The target is a phage protein from Hyphomicrobiales, or possibly one domain of it, with this sequence: MSAFNYARSQATALRLLTKFGRSVTLKRSVPGNGPPHNPGEPTWISYSATAAVLPASKGTIEAFDNRLEGGSLIEERLRYVLMAPQMARSSGVGPDTIEPRSGDVLEFDGVAWTVLGCTSLNPAGTPVLYPMGVRRA

The starting design is a 71-residue minibinder: DDEAEDVVNLLEFLLEQLKKSKEKSKLMKMALKALISMAMRYIKSEDSSSGSAASEKIAKLDELMRQVKSL

Predicted starting complex, target first:
């Protein structure tokens, strides 16, 4: 059974994160919707999701320190985030869900954080969890 | 009860996937530690009585944490 209990695992991860986490907004910029030679300003796709936002640890800093260009990470501007893969597109045109990636924006508590990277937990291609580091300037 | 067992099963599954991985991602180890900590809080908060079932699940989570830290 190649897809054994992945749906149950996803639901279990979501329940845990719902109890100890918070609502977040994941945003991705896409090229503007104008003609190809002049697309205009980028547009944004926004997704409502659930995540636990954790303080940065020494390990978090070490994992992401070499991914910054032109700066260094400090604990107060770095967060470690565990996001459930379940999400709903709240604005914009795009796929029903996305996998977070470097350069995406995660918003919570009225503050925008830039995603440094994500390592999905997706055995057999079905994501269970999106761990990521996020920073702000 | 059933929810607590599902949480333990999820964490056992994720640990096994990490053990099988050729590359022990630091990010994955951190995620698993955080999830185990959340699971312990979850079980303690949901079961105010010290039943043997809850004690068994806490002991399993302690062992899982030990294994993650040893990777």

The target's site comprises a helix running through R8, R15, K19 and F20, a helical stretch from G59 to F64, strand residues including L54, Y80 and P131, and a loop around L121. The binder meets it with two helices. All structures and outcomes here are computed, so each verdict on binding is a prediction from a modelled interface. Substitutions are always in the binder, and each step modifies the incumbent, the best design so far.

The first step, Q17H with M38F, is a probable improvement. H17 keeps the glutamine's contact with target P123. F38 stays against target F20 and L54 and trades L16 for A52, plausibly because a ring suits this hydrophobic patch, although neither substitution is tested alone. The pair becomes the incumbent.

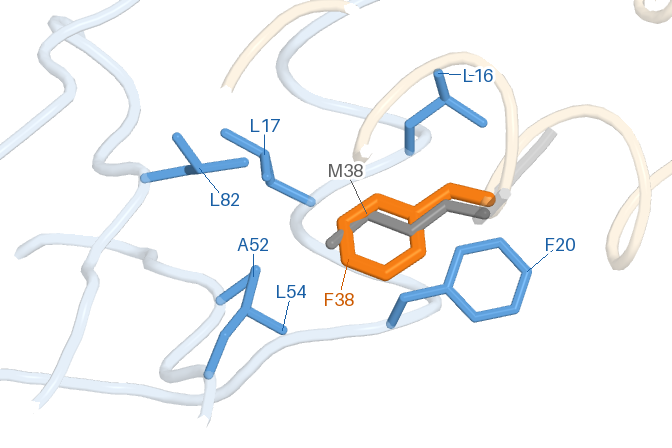
M38F near target L16, F20, A52 and L54, with the old side chain gray, the new one orange and target residues blue. Here and below, any dashes link polar atoms that lie close in one sampled model; the description keeps to bonds found in a majority of the models.

Binding is next evaluated for N9H with M30V, which are predicted to hurt it greatly. H9 only grazes target F4. V30 retains target G59 and Y80 but loses T60, suggesting that a short, branched side chain cannot cover the surface methionine does.

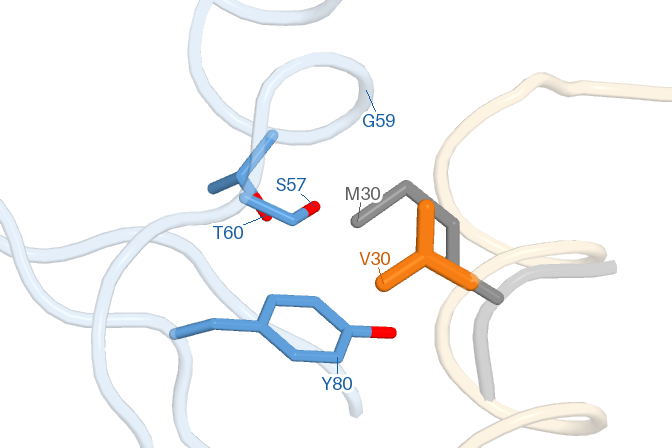
M30V beside target G59, T60 and Y80.

L14K with L27E is predicted to weaken binding severely. The complex cannot be modelled reliably, so the new contacts are unknown. Binder L14 lay against target L121, and L27 against F64, Y80 and T119; placing charges on these largely nonpolar surfaces is probably costly.

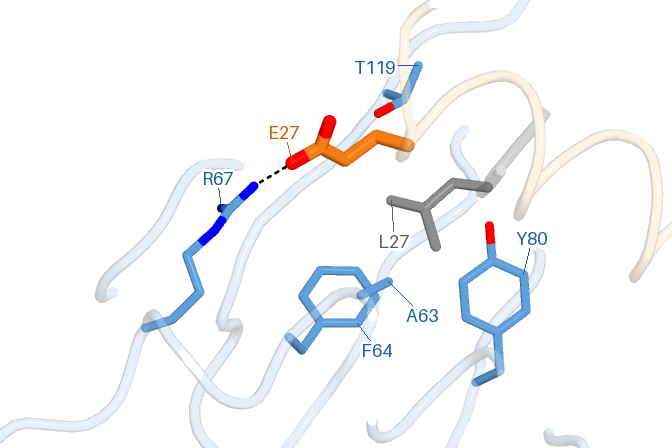
L27E near target F64, Y80 and T119.

For L14F with K26L, the prediction is a wash. F14 adds target L129 to its contact with L121, while L26 exchanges the salt bridge to target E62 for contact with A63. Nonpolar gains may offset the lost charge pair, and the incumbent stays.

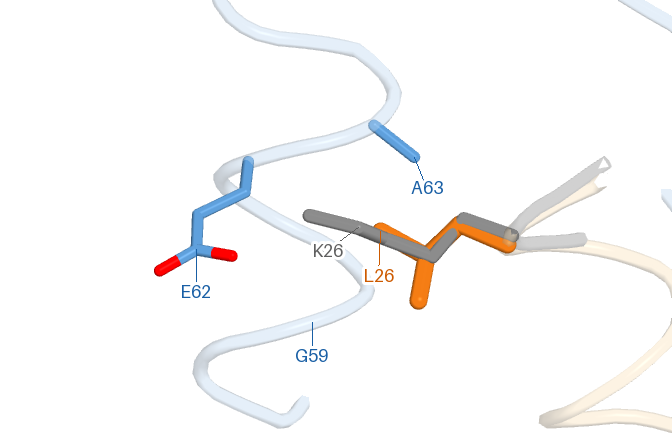
K26L beside target G59, E62 and A63.

Evaluation of M28K with F38V finds predicted binding neither helped nor hurt. K28 preserves contact with target T119 and L121, presumably through its aliphatic stem. V38 keeps only target F20, but binder A34 now meets Y80 and L82, which may compensate.

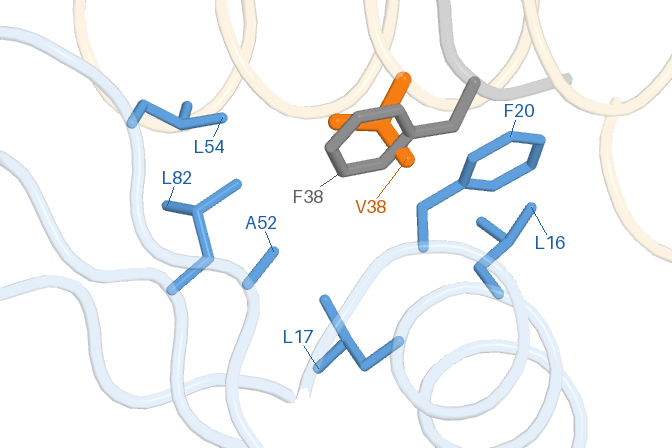
F38V near target F20, A52 and L54.

K26F with A31P is expected to weaken binding. F26 loses the salt bridge to target E62, though that loss was tolerated with leucine. P31 still touches target P131, but the backbone hydrogen bonds from binder positions 27 and 31 to Y80 both disappear. Proline lacks an amide hydrogen and distorts helices, making it the likelier cause.

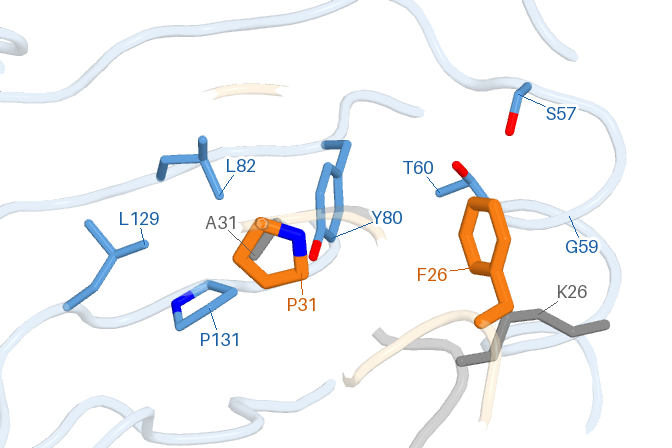
A31P and K26F near target G59, T60, Y80 and P131.

D6Y with A31K is a probable impairment, and a large one. No dependable pose emerges. Tyrosine cannot reproduce the salt bridges from binder D6 to target R8 and R15, and lysine may be too long for the space alanine occupies beside Y80 and P131.

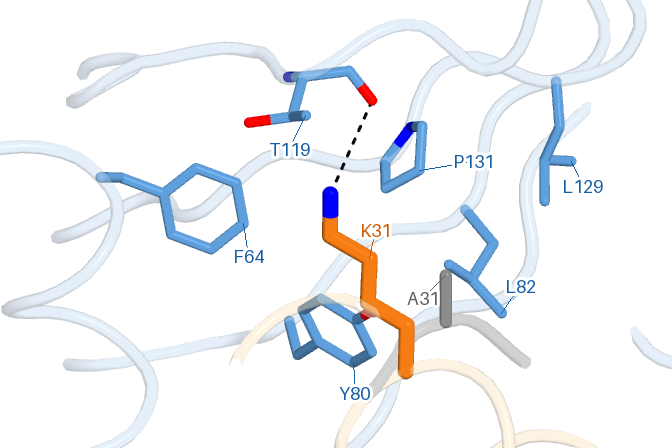
A31K near target Y80, L82 and P131.

When L10F and L14K are evaluated together, predicted binding falls sharply. F10 abandons target T12 and A13 for F4 and V128, keeping S9, while K14 remains against L121. Binder F13 also loses target Y6 and P123, so the larger ring may unsettle the first helix. However, L14K has now appeared in two heavy losses and may share the blame.

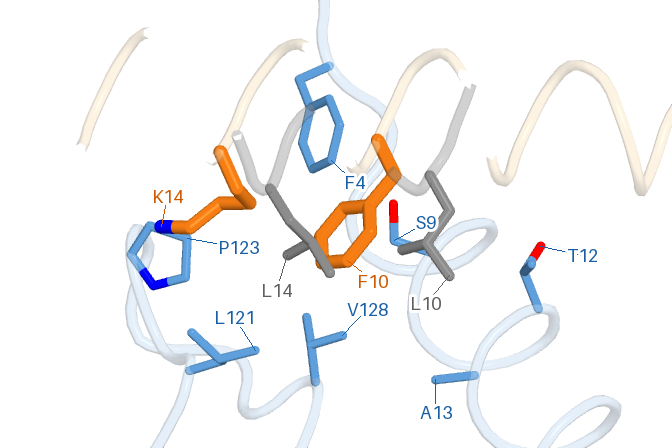
L10F and L14K near target F4, S9, T12, A13 and L121.

F13V with K26V has no clear effect on predicted binding. V13 keeps target F4 and P123 while releasing Y6, and V26 keeps G59 without the salt bridge to E62. Neither the binder's ring at 13 nor its charge at 26 appears essential.

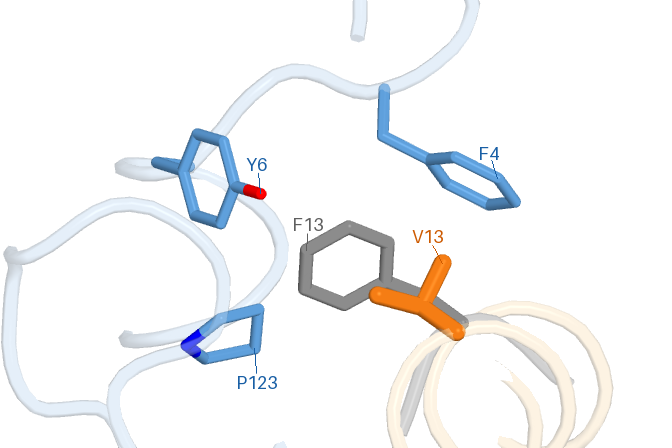
F13V beside target F4, Y6 and P123.

D6N with H17Y is a probable wash. N6 still touches target R8 but forms no salt bridges, and Y17 adds target L121 to P123. Binder E3 now pairs with target R15, perhaps replacing some of the lost attraction. The incumbent is retained.

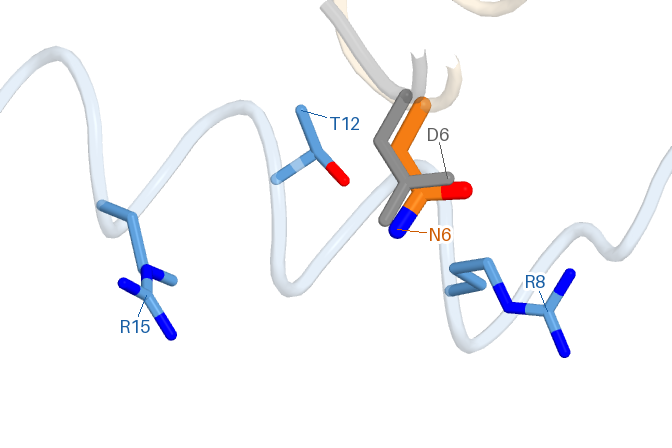
D6N near target R8, T12 and R15.

Binding is then assessed for D6E with M30Q, which are predicted to hurt it. E6 keeps the salt bridge to target R15 but not to R8. Q30 gains a hydrogen bond to target S57 and retains Y80, yet loses G59 and T60. As with valine, the result suggests that methionine's nonpolar reach is hard to replace.

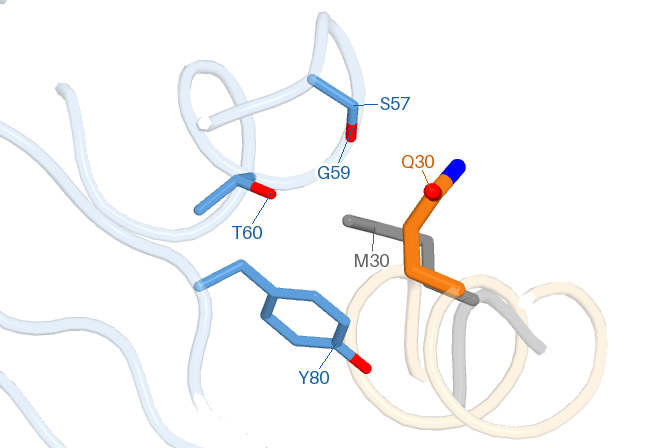
M30Q beside target S57, G59, T60 and Y80.

A31G with S45E leaves expected binding about the same. G31 loses target P131 but preserves the backbone hydrogen bond to Y80. E45 turns a marginal contact with target K19 into a salt bridge. A smaller residue at 31 thus seems tolerable, at least with this partner, though the pair is not adopted.

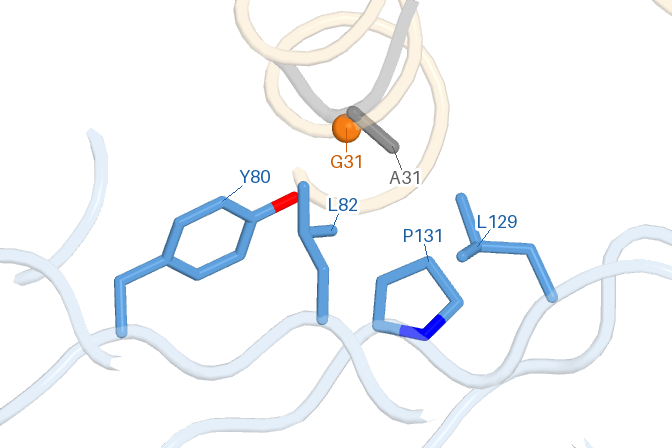
A31G near target Y80 and P131.

For L27F with F38Y, the prediction is a large impairment. F27 retains target F64 and Y80, including the backbone hydrogen bond, but loses T119, while Y38 loses L54. A rigid ring at 27 or a hydroxyl in the hydrophobic patch at 38 could be responsible, but these modest contact changes do not explain the size of the loss.

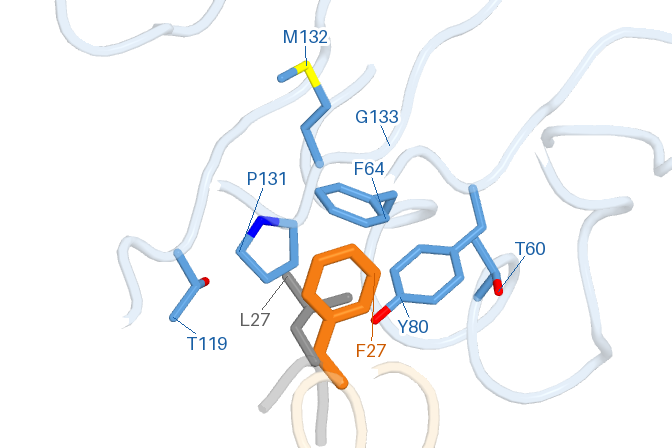
L27F among target F64, Y80, T119 and P131.

Evaluating S25A with A31L shows a steep drop in predicted binding. The binder's placement becomes uncertain. Its loop residue S25 only brushed target T119, so leucine is the stronger suspect. Since hydrophobic leucine fares as poorly as charged lysine at 31, the constraint is probably size.

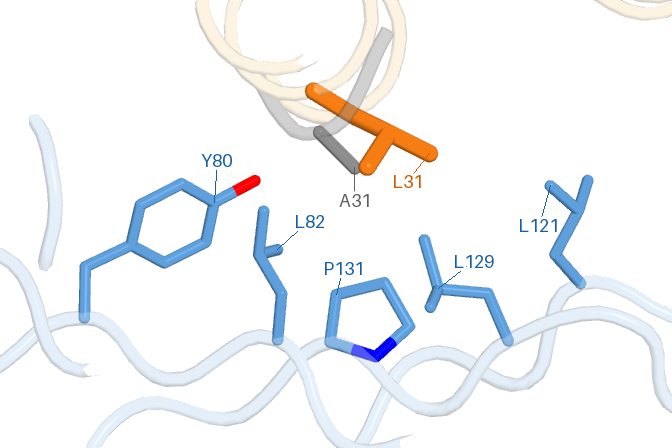
A31L near target Y80, L82 and P131.

L27M with Y42D is predicted to improve binding. M27 keeps leucine's contacts and extends to target A63, P131 and M132, suggesting that a flexible, unbranched chain fits this pocket well. D42 stays against target L16, K19 and F20 while adding salt bridges to R15 and K19. Binder E3 also takes over from D6 in pairing with R15. Either substitution could account for the gain, and both enter the incumbent.

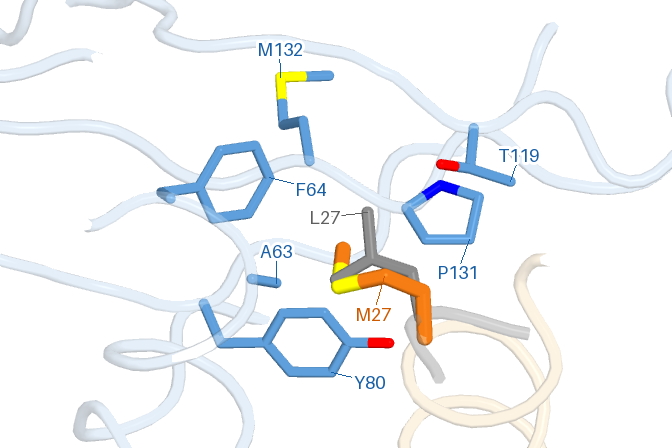
L27M among target A63, F64, Y80, T119, P131 and M132.

K24E with R41E is a probable impairment. Binder position 24 has no persistent target contact before or after, E41 touches target F20 as arginine did, and binder M27 loses A63. The contacts offer little explanation, but added negative charge is evidently not favored everywhere.

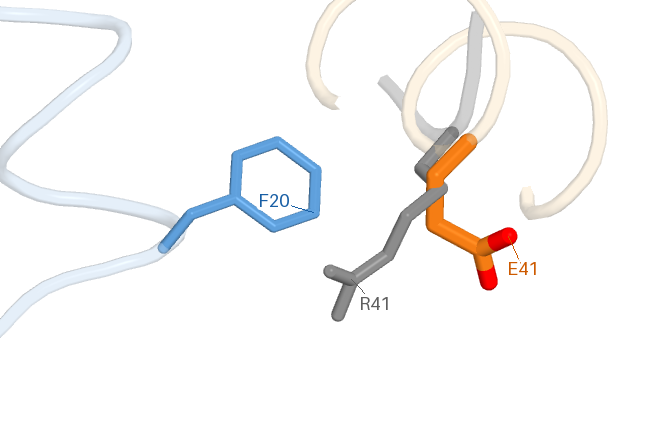
R41E beside target F20.

Binding is evaluated for F13N with A34K, which are predicted to help it. N13 gives up the ring's contacts with target M1 and P123, while binder L14 picks up P123. K34 rests against target L54 and L82, which alanine scarcely reached. Its long hydrocarbon stem may fill that gap, although its contribution is not isolated. The pair is carried forward.

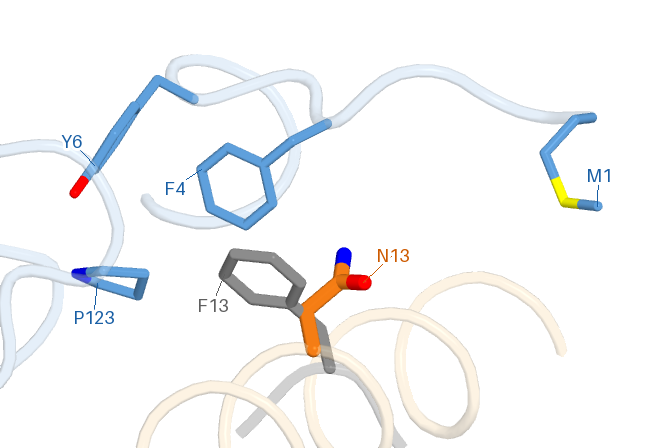
F13N near target M1, F4, Y6 and P123.

D6Y with A31W is expected to weaken binding greatly. The model yields no trustworthy complex. Tyrosine removes the charge that paired with target R8, and tryptophan probably cannot fit beside Y80 and P131. D6Y clouds the attribution, but every enlargement of binder A31 has accompanied a predicted loss.

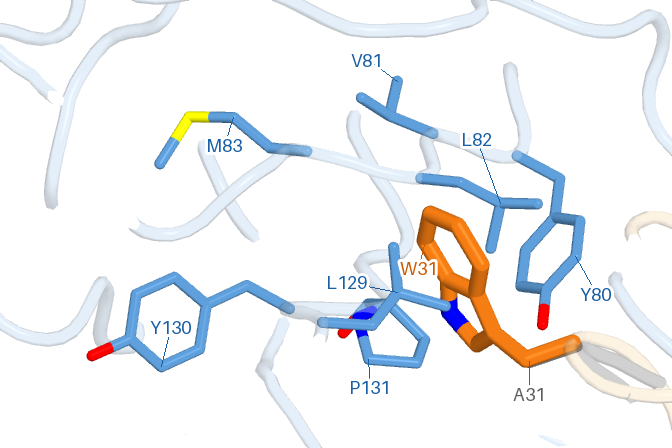
A31W near target Y80, L82 and P131, with the variant laid onto the earlier design's pose.

D6W with D42W is a probable impairment, again a large one. W6 touches target R8 without a salt bridge. W42 keeps target K19 and F20 but loses L16 and the salt bridges to R15 and K19, while binder E3 and S45 lose hydrogen bonds to those same basic residues. Bulky rings appear to be poor replacements for these acids.

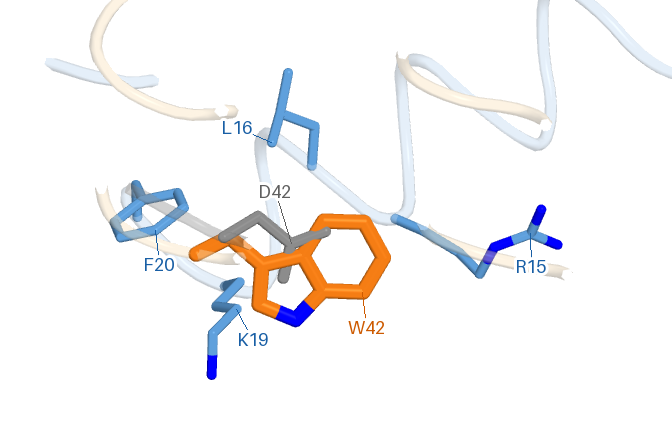
D42W beside target R15, L16, K19 and F20.

The best design overall carries F13N, Q17H, L27M, A34K, M38F and Y42D. It is predicted to bind far better than the start, through a confidently modelled interface, and has this sequence: DDEAEDVVNLLENLLEHLKKSKEKSKMMKMALKKLISFAMRDIKSEDSSSGSAASEKIAKLDELMRQVKSL

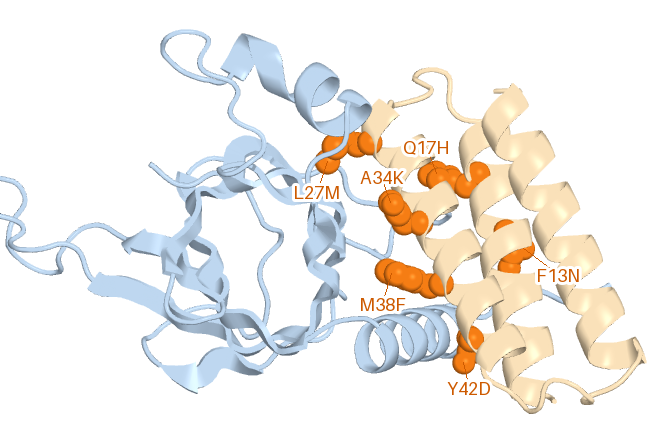
The final complex, with the target pale blue, the binder pale orange and side chains that differ from the start as orange spheres.

The predictions favor a second helix fitted closely around target Y80, with backbone hydrogen bonds from binder positions 27 and 31. Flexible, nonpolar methionine suits 27 and 30, while 31 should remain alanine or possibly glycine. Position 34 accommodates a long side chain over target L54 and L82, and 38 suits a hydrophobic residue near F20. On the first helix, leucines at 10 and 14 cover the target's T12–A13 surface and P123 loop. Acids at binder 3, 6 and 42 complement target R8, R15 and K19, whereas binder 13 and 26 are comparatively permissive.

Because substitutions come in pairs, the cautions remain inferences. The predictions disfavor bulk or proline at binder 31, charge at 14 or 27, aromatic rings at 6, 10 or 27, valine or glutamine at 30, tyrosine at 38, tryptophan at 42, and reversing the charges at 24 and 41 together.